Q: The target is a glutaredoxin domain-containing protein from core chlorophytes: MAFLAQRPVASMMRNASYLRPSAERRSSVQIRASAQTFVEDNIKNNKVVVFSKSHCPYCSKAKAALGGIIPKEKFAVFEIENNPECSAIQDVLMGMTGARSVPRVFIDGKFIGGGDDTARMAQNGELKKLLTEAGVL

The starting nanobody, numbered sequentially, is: QVQLQESGGGLVQAGGSLRLSCAASGSISDYYVMTWYRQAPGKQREWVATMIFTGKINYASSVEGRFTLSRDNAKNTVYLQMNSLKPEDTAVYYCNLFQDIEHYWGQGTQVTVSS

In silico complex, binder last:
Amino acid sequence: MAFLAQRPVASMMRNASYLRPSAERRSSVQIRASAQTFVEDNIKNNKVVVFSKSHCPYCSKAKAALGGIIPKEKFAVFEIENNPECSAIQDVLMGMTGARSVPRVFIDGKFIGGGDDTARMAQNGELKKLLTEAGVL
Amino acid sequence: QVQLQESGGGLVQAGGSLRLSCAASGSISDYYVMTWYRQAPGKQREWVATMIFTGKINYASSVEGRFTLSRDNAKNTVYLQMNSLKPEDTAVYYCNLFQDIEHYWGQGTQVTVSS
Repeated sequence: MAFLAQRPVASMMRNASYLRPSAERRSSVQIRASAQTFVEDNIKNNKVVVFSKSHCPYCSKAKAALGGIIPKEKFAVFEIENNPECSAIQDVLMGMTGARSVPRVFIDGKFIGGGDDTARMAQNGELKKLLTEAGVL
Repeated sequence: QVQLQESGGGLVQAGGSLRLSCAASGSISDYYVMTWYRQAPGKQREWVATMIFTGKINYASSVEGRFTLSRDNAKNTVYLQMNSLKPEDTAVYYCNLFQDIEHYWGQGTQVTVSS
């Protein structure tokens, strides 16, 4: 029951039903806000971002396509499969890109596609153009 | 800035068809994401279909095979062709443009499917 905040003001719709034995309780709004911030801040703070899962072949494809043009330290890879907020992160990516699938590749704040899209753009020269325009090359 | 205007909603009998339009104006990125959402009274907003700048399209399972997303030659208007409409498709349909980490929303267009 995910609810994406579509306005500046967050909406609280329910009591937290997944209370933990710890001293702290979290709501689904807090989890989505945390995932939203994680995704947005990393896209803003890094010129090239790949949201990825370590064992995903399409994620490897995207990373290989980028690595053929720029060194690894020039792109940020976020492996999300072990992140406690993995599902919420994928929900945020769904709202931005129209799919929960990984990889989701962003260059200079622009969503450029998944693994196949990234590889095709590397092959036809468009990926190099984008990286140059972003000031990474 | 960017403005979105939906049109094409209306009242239609079950089994009928409608074509919704989303016209975008202003500074449109070459790397846009255009999404249709819908919201029935008392329900949360539901994702319907998304087209990205490459022309790649994804549909919600509830509409796949019945709805078709397409784009005008001018590339500033996206269409949602809705066939085999059902009463459960009754909702306000919203167009969303995502570009440069910003979401832009239209005002919505009402679709009502009568039995």

All structures and binding effects here come from computation, with nothing measured.

What does F to T at binder position 98 do?

A: Predicted binding is much weaker. F98, in CDR3, rests against the target's M96, and with threonine the binder finds no reliable placement. An aromatic ring suits methionine's greasy side chain, and threonine probably covers too little of it.

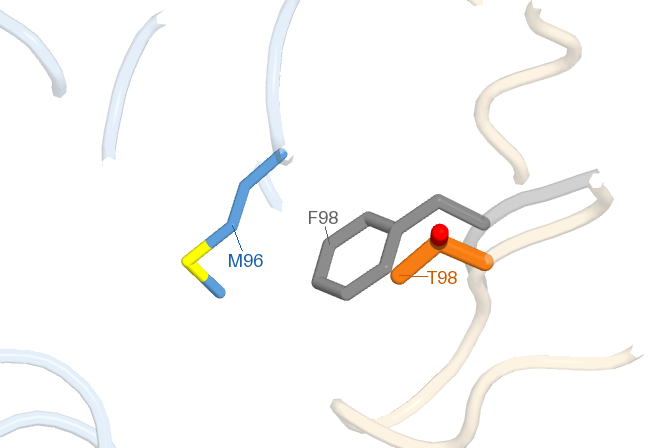
F to T at position 98 near M96, with the old side chain gray, the new one orange and target residues blue. In every panel, a dashed line is a polar contact in that particular model; the text follows the consensus of the predictions, so the two can differ.

Q: What about F to M at position 53 with F to W at 98?

A: This mutant is predicted to bind far worse. F53, in CDR2, originally meets the target's I112, but now the docking is uncertain. Both replacements are hydrophobic, so shape may be the problem.

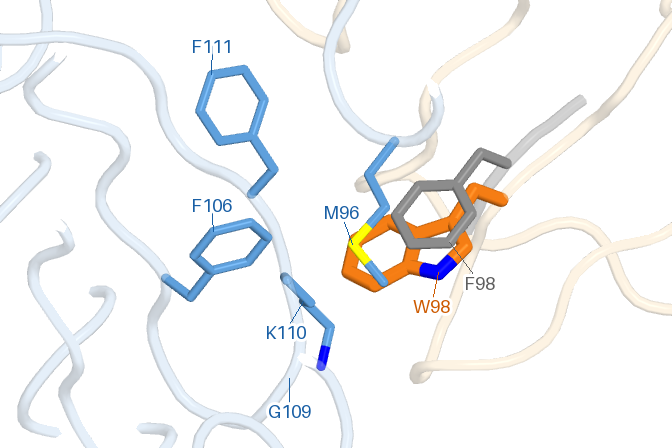
F to W at position 98, with target M96, F106 and F111.

Q: And Y to F at position 31 with I to L at 101?

A: Predicted binding is stronger, making this the current lead. In a shifted pose, CDR1's F31 keeps target K110 and L130 but leaves I112, while CDR3's L101 keeps I43 and K44 but leaves G109. Binder V33 also loses target F111. Shedding a hydroxyl may suit the greasy patch by L130, though these contacts don't explain the gain.

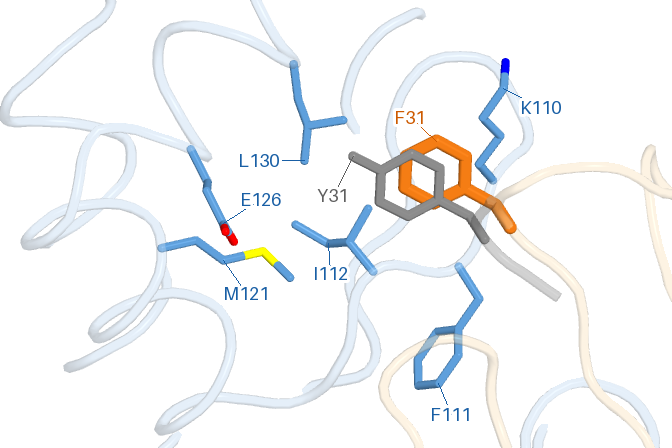
Y to F at position 31, with target K110, I112 and L130.

Q: How does V to Y at position 33 fare with T to W at 54?

A: Much worse binding is predicted. In the current lead, V33 in CDR1 touches target T97, while T54 in CDR2 has no lasting partner. The mutant has no dependable pose, perhaps because a large ring crowds the interface.

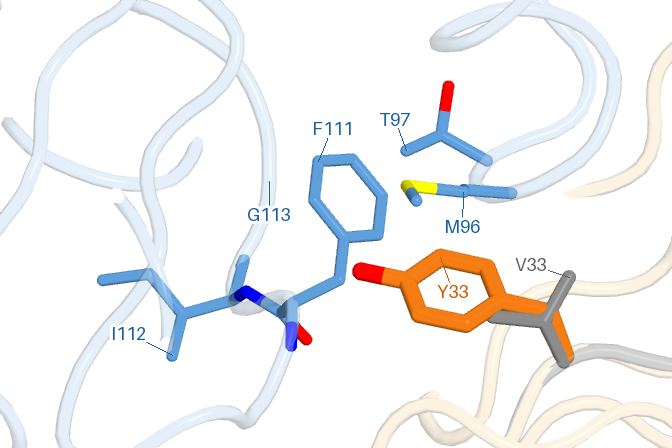
V to Y at position 33, overlaid on the earlier pose, near target T97 and F111.

Q: What about T to L at position 54 and L to E at 101?

A: Predicted binding is far weaker, with no settled docking. L101 lies against target I43 and K44. Glutamate could in principle pair with the lysine but makes a poor neighbour for isoleucine; the leucine at 54 may also contribute.

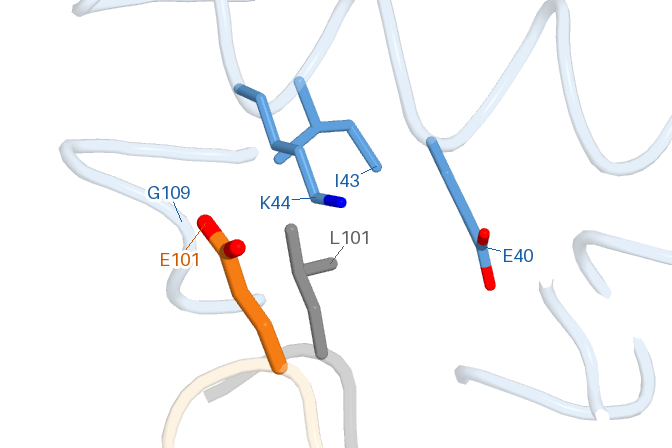
L to E at position 101, overlaid on the earlier pose, near target I43 and K44.

Q: And T to V at position 50 with L to R at 101?

A: The pair is predicted to bind much worse, and its placement is unclear. T50, in CDR2, normally sits against target G98. Valine removes its hydroxyl, while arginine brings positive charge near target K44; either could hurt.

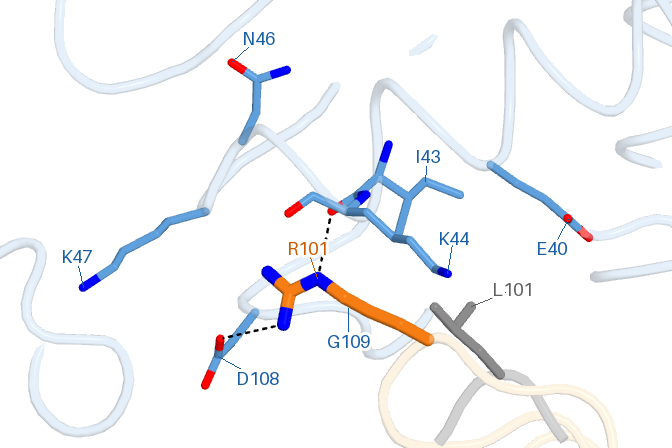
L to R at position 101, with target E40, I43 and K44.

Q: What does F to T at position 31 do?

A: It makes predicted binding much weaker. T31 still reaches target K110 but loses L130. As the pose moves, binder V33 gains target F111 and binder F53 gains M121, yet these apparently cannot replace the ring's hydrophobic contact.

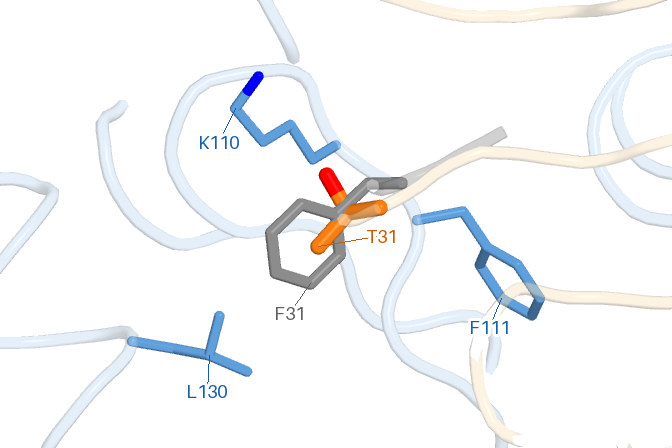
F to T at position 31, with target K110, F111 and L130.

Q: How about F to P at position 53 with E to Q at 102?

A: This mutant is predicted to bind better and becomes the current lead. Position 53 trades target I112 for F111, and the binder shifts so that its T54 hydrogen-bonds to target D117. Position 102, in CDR3, has no lasting contact before or after. Proline may set the loop's shape favorably, but removing glutamate's charge could matter too.

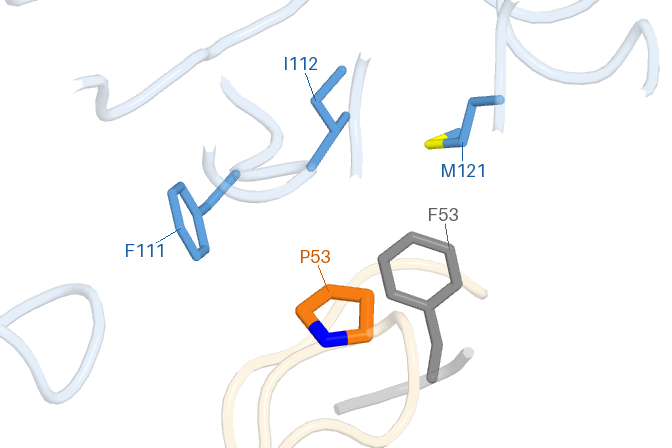
F to P at position 53, with target F111, I112 and M121.

Q: What of F to G at position 31 with T to I at 54?

A: Predicted binding is far weaker, and no trustworthy pose emerges. In the current lead, F31 nestles among target K110, I112, M121 and L130. Glycine offers them no side chain, and isoleucine cannot reproduce T54's hydrogen bond to target D117.

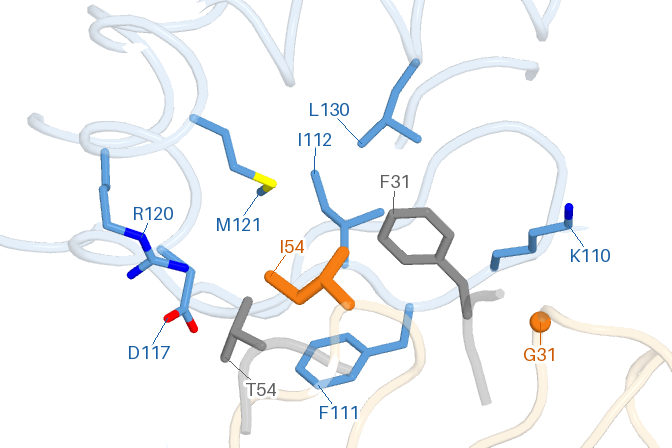
F to G at position 31 and T to I at 54, with target I112, D117 and L130.

Q: And F to Y at position 98 with L to M at 101?

A: Together they are predicted to bind much worse. Y98 still meets target M96, while M101 keeps I43 and swaps K44 for E40 in an altered pose. The added hydroxyl or methionine's flexibility might be costly; the contacts don't settle it.

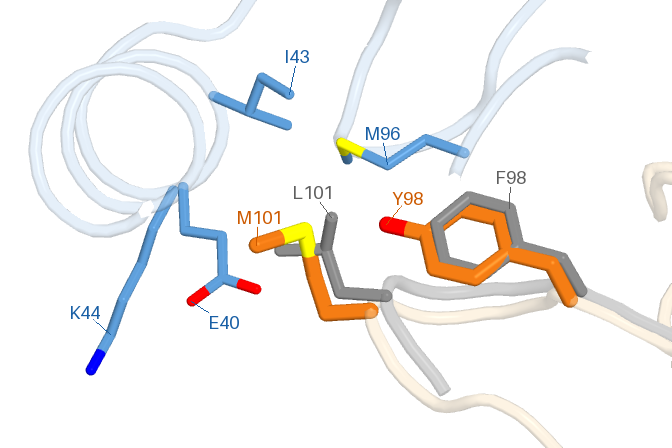
F to Y at position 98 and L to M at 101, with target E40, I43, K44 and M96.

Q: What happens with T to Y at position 50 and P to L at 53?

A: Predicted binding becomes much weaker, with the docking unresolved. Tyrosine may be too large for T50's place against target G98, and leucine gives up proline's backbone constraint beside target F111.

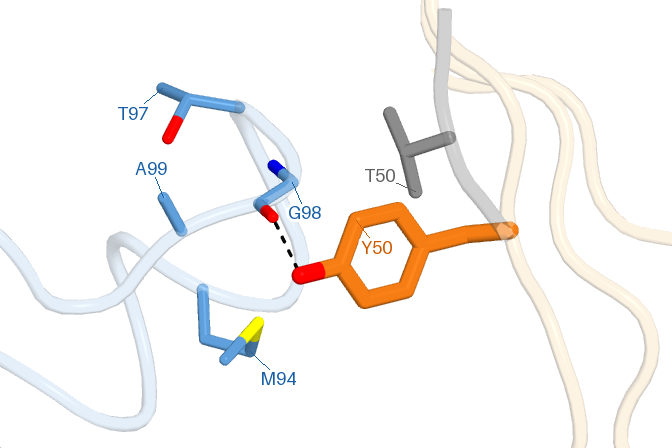
T to Y at position 50, with target T97, G98 and A99.

Q: And T to I at position 50 alone?

A: It is predicted to bind far worse, without a convincing pose. Isoleucine is branched like threonine but larger and nonpolar, so the close approach to target G98 seems to depend on small size, the hydroxyl or both.

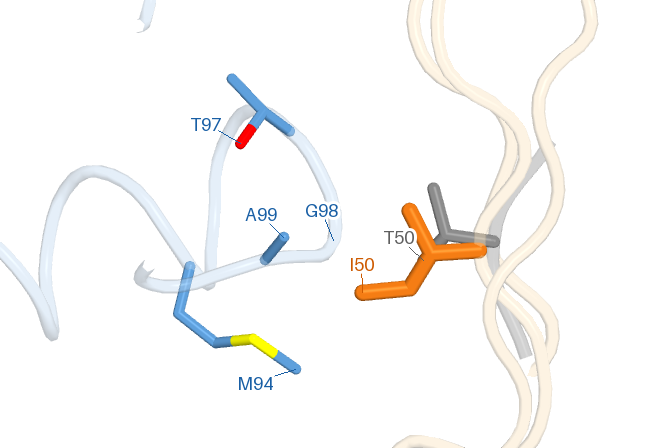
T to I at position 50, overlaid on the earlier pose, near target T97 and G98.

Q: What about T to N at position 50 with T to S at 54?

A: Much weaker binding is predicted. The pose moves, leaving N50 only grazing target T97 and G98, and S54 brushing D117 without the former hydrogen bond. Binder V33 loses T97 too. Keeping both positions polar is apparently not enough.

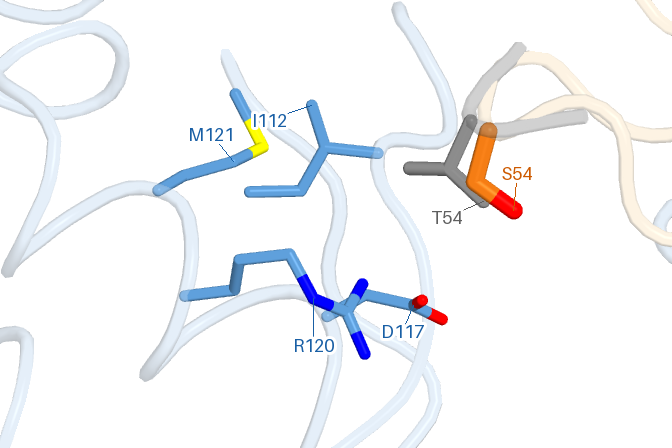
T to S at position 54, with target D117 and R120.

Q: How does F to H at position 98 fare?

A: Predicted binding is far weaker, and the binder's position becomes uncertain. Histidine keeps a ring, but a smaller, polar one, probably a poor match for target M96.

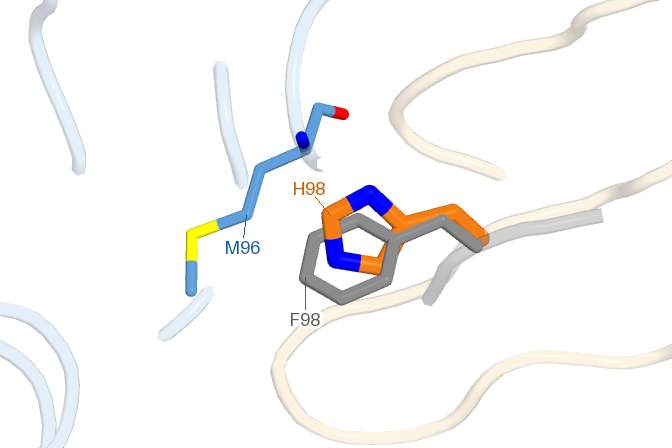
F to H at position 98, overlaid on the earlier pose, near target M96.

Q: And T to S at position 54 alone?

A: This is predicted to bind better and becomes the current lead. Serine keeps the hydrogen bond to target D117 while dropping threonine's packing against it, and the pose adjusts. Losing the methyl may ease the approach to the charged group. This also implicates N50 in the earlier pair's loss.

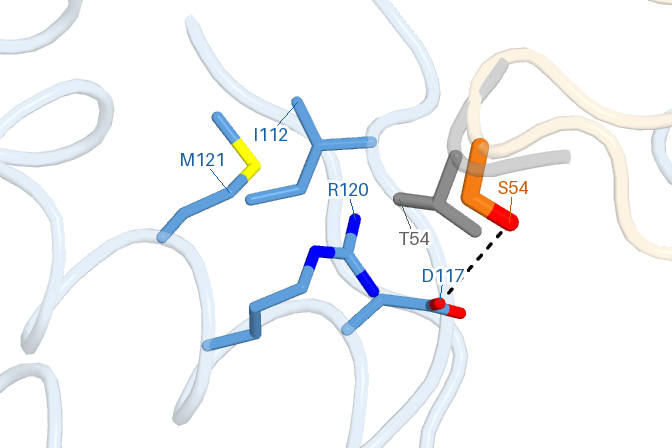
T to S at position 54, with target I112, D117 and M121.

Q: What about F to W at position 98 with D to G at 100?

A: The mutant is predicted to bind much worse and lacks a clear placement. D100, in CDR3, initially forms a salt bridge with target K110 but by now only skims D108, G109 and K110. Tryptophan may fit poorly against target M96, or glycine may loosen the loop.

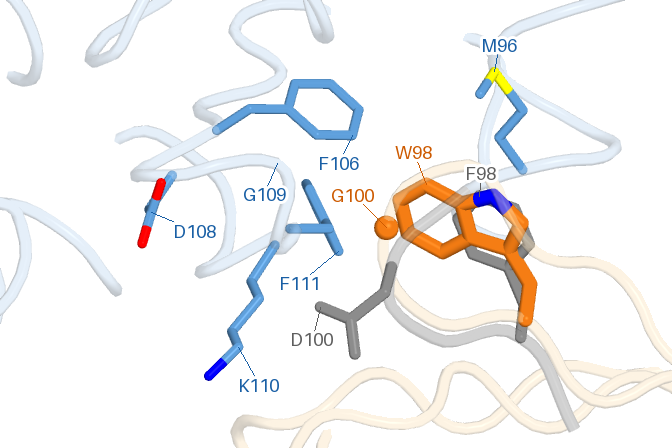
F to W at position 98 and D to G at 100, with target M96, D108 and K110.

Q: What does S to Y at position 29 do?

A: Predicted binding is weaker. S29, in CDR1, lightly touches target K110, whereas tyrosine finds no lasting partner and the pose shifts. The extra bulk may disturb the loop.

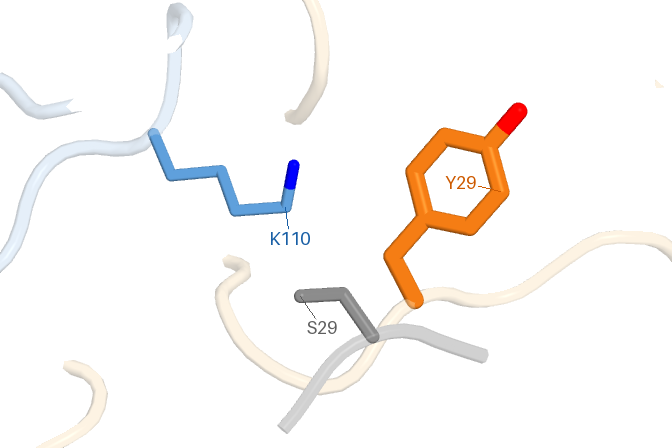
S to Y at position 29, near target K110.

Q: And H to F at position 103?

A: Predicted binding is essentially unchanged, so the current lead stays. H103, in CDR3, just brushes target G95 and M96. Phenylalanine sits more fully against them, but added contact need not bring a gain.

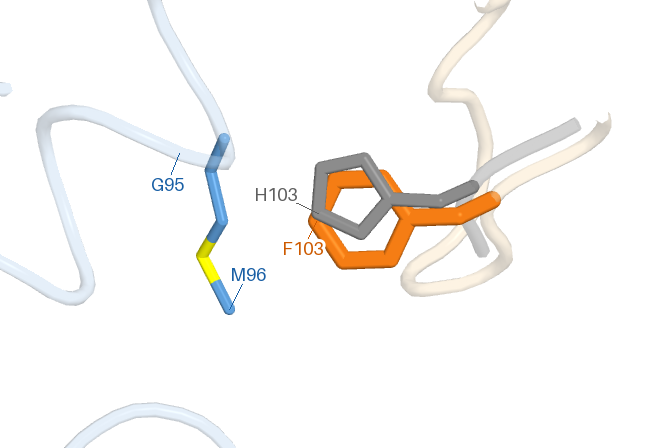
H to F at position 103, with target G95 and M96.

Q: Which design is best overall?

A: The one carrying Y to F at position 31, F to P at 53, T to S at 54, I to L at 101 and E to Q at 102. It is predicted to bind far better than the start, with a confidently modelled interface.

Its sequence is: QVQLQESGGGLVQAGGSLRLSCAASGSISDFYVMTWYRQAPGKQREWVATMIPSGKINYASSVEGRFTLSRDNAKNTVYLQMNSLKPEDTAVYYCNLFQDLQHYWGQGTQVTVSS

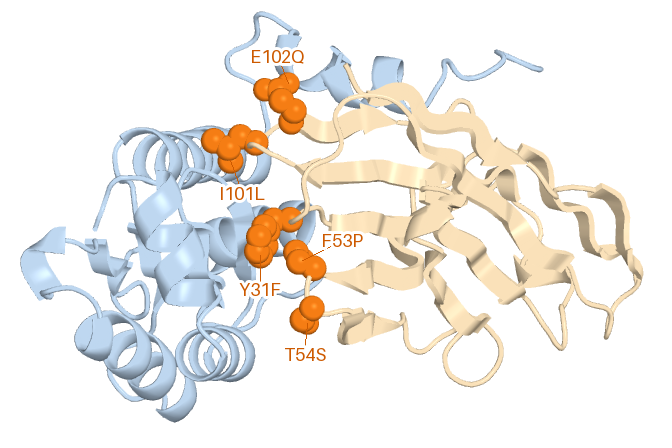
The final complex, with the target pale blue, the binder pale orange and side chains that differ from the start as orange spheres.

Q: What does this target want from a binder?

A: The predictions favor closely fitted hydrophobic contacts: phenylalanine at binder position 31 against target K110, I112, M121 and L130, phenylalanine at 98 against M96, and leucine at 101 against I43 and K44. Binder V33, I52 and P53 gather around target F111, while framework W47 covers M94.

They also favor small hydroxyl-bearing side chains in CDR2: threonine at 50 against target G98, and serine at 54 hydrogen-bonding to D117, which also forms a salt bridge with binder K56.

They argue against shrinking position 31, replacing F98 or T50, and putting tyrosine at 29. Charge at 101 and bulk at 33 or 54 also look unfavorable, though those mutations appear only in pairs.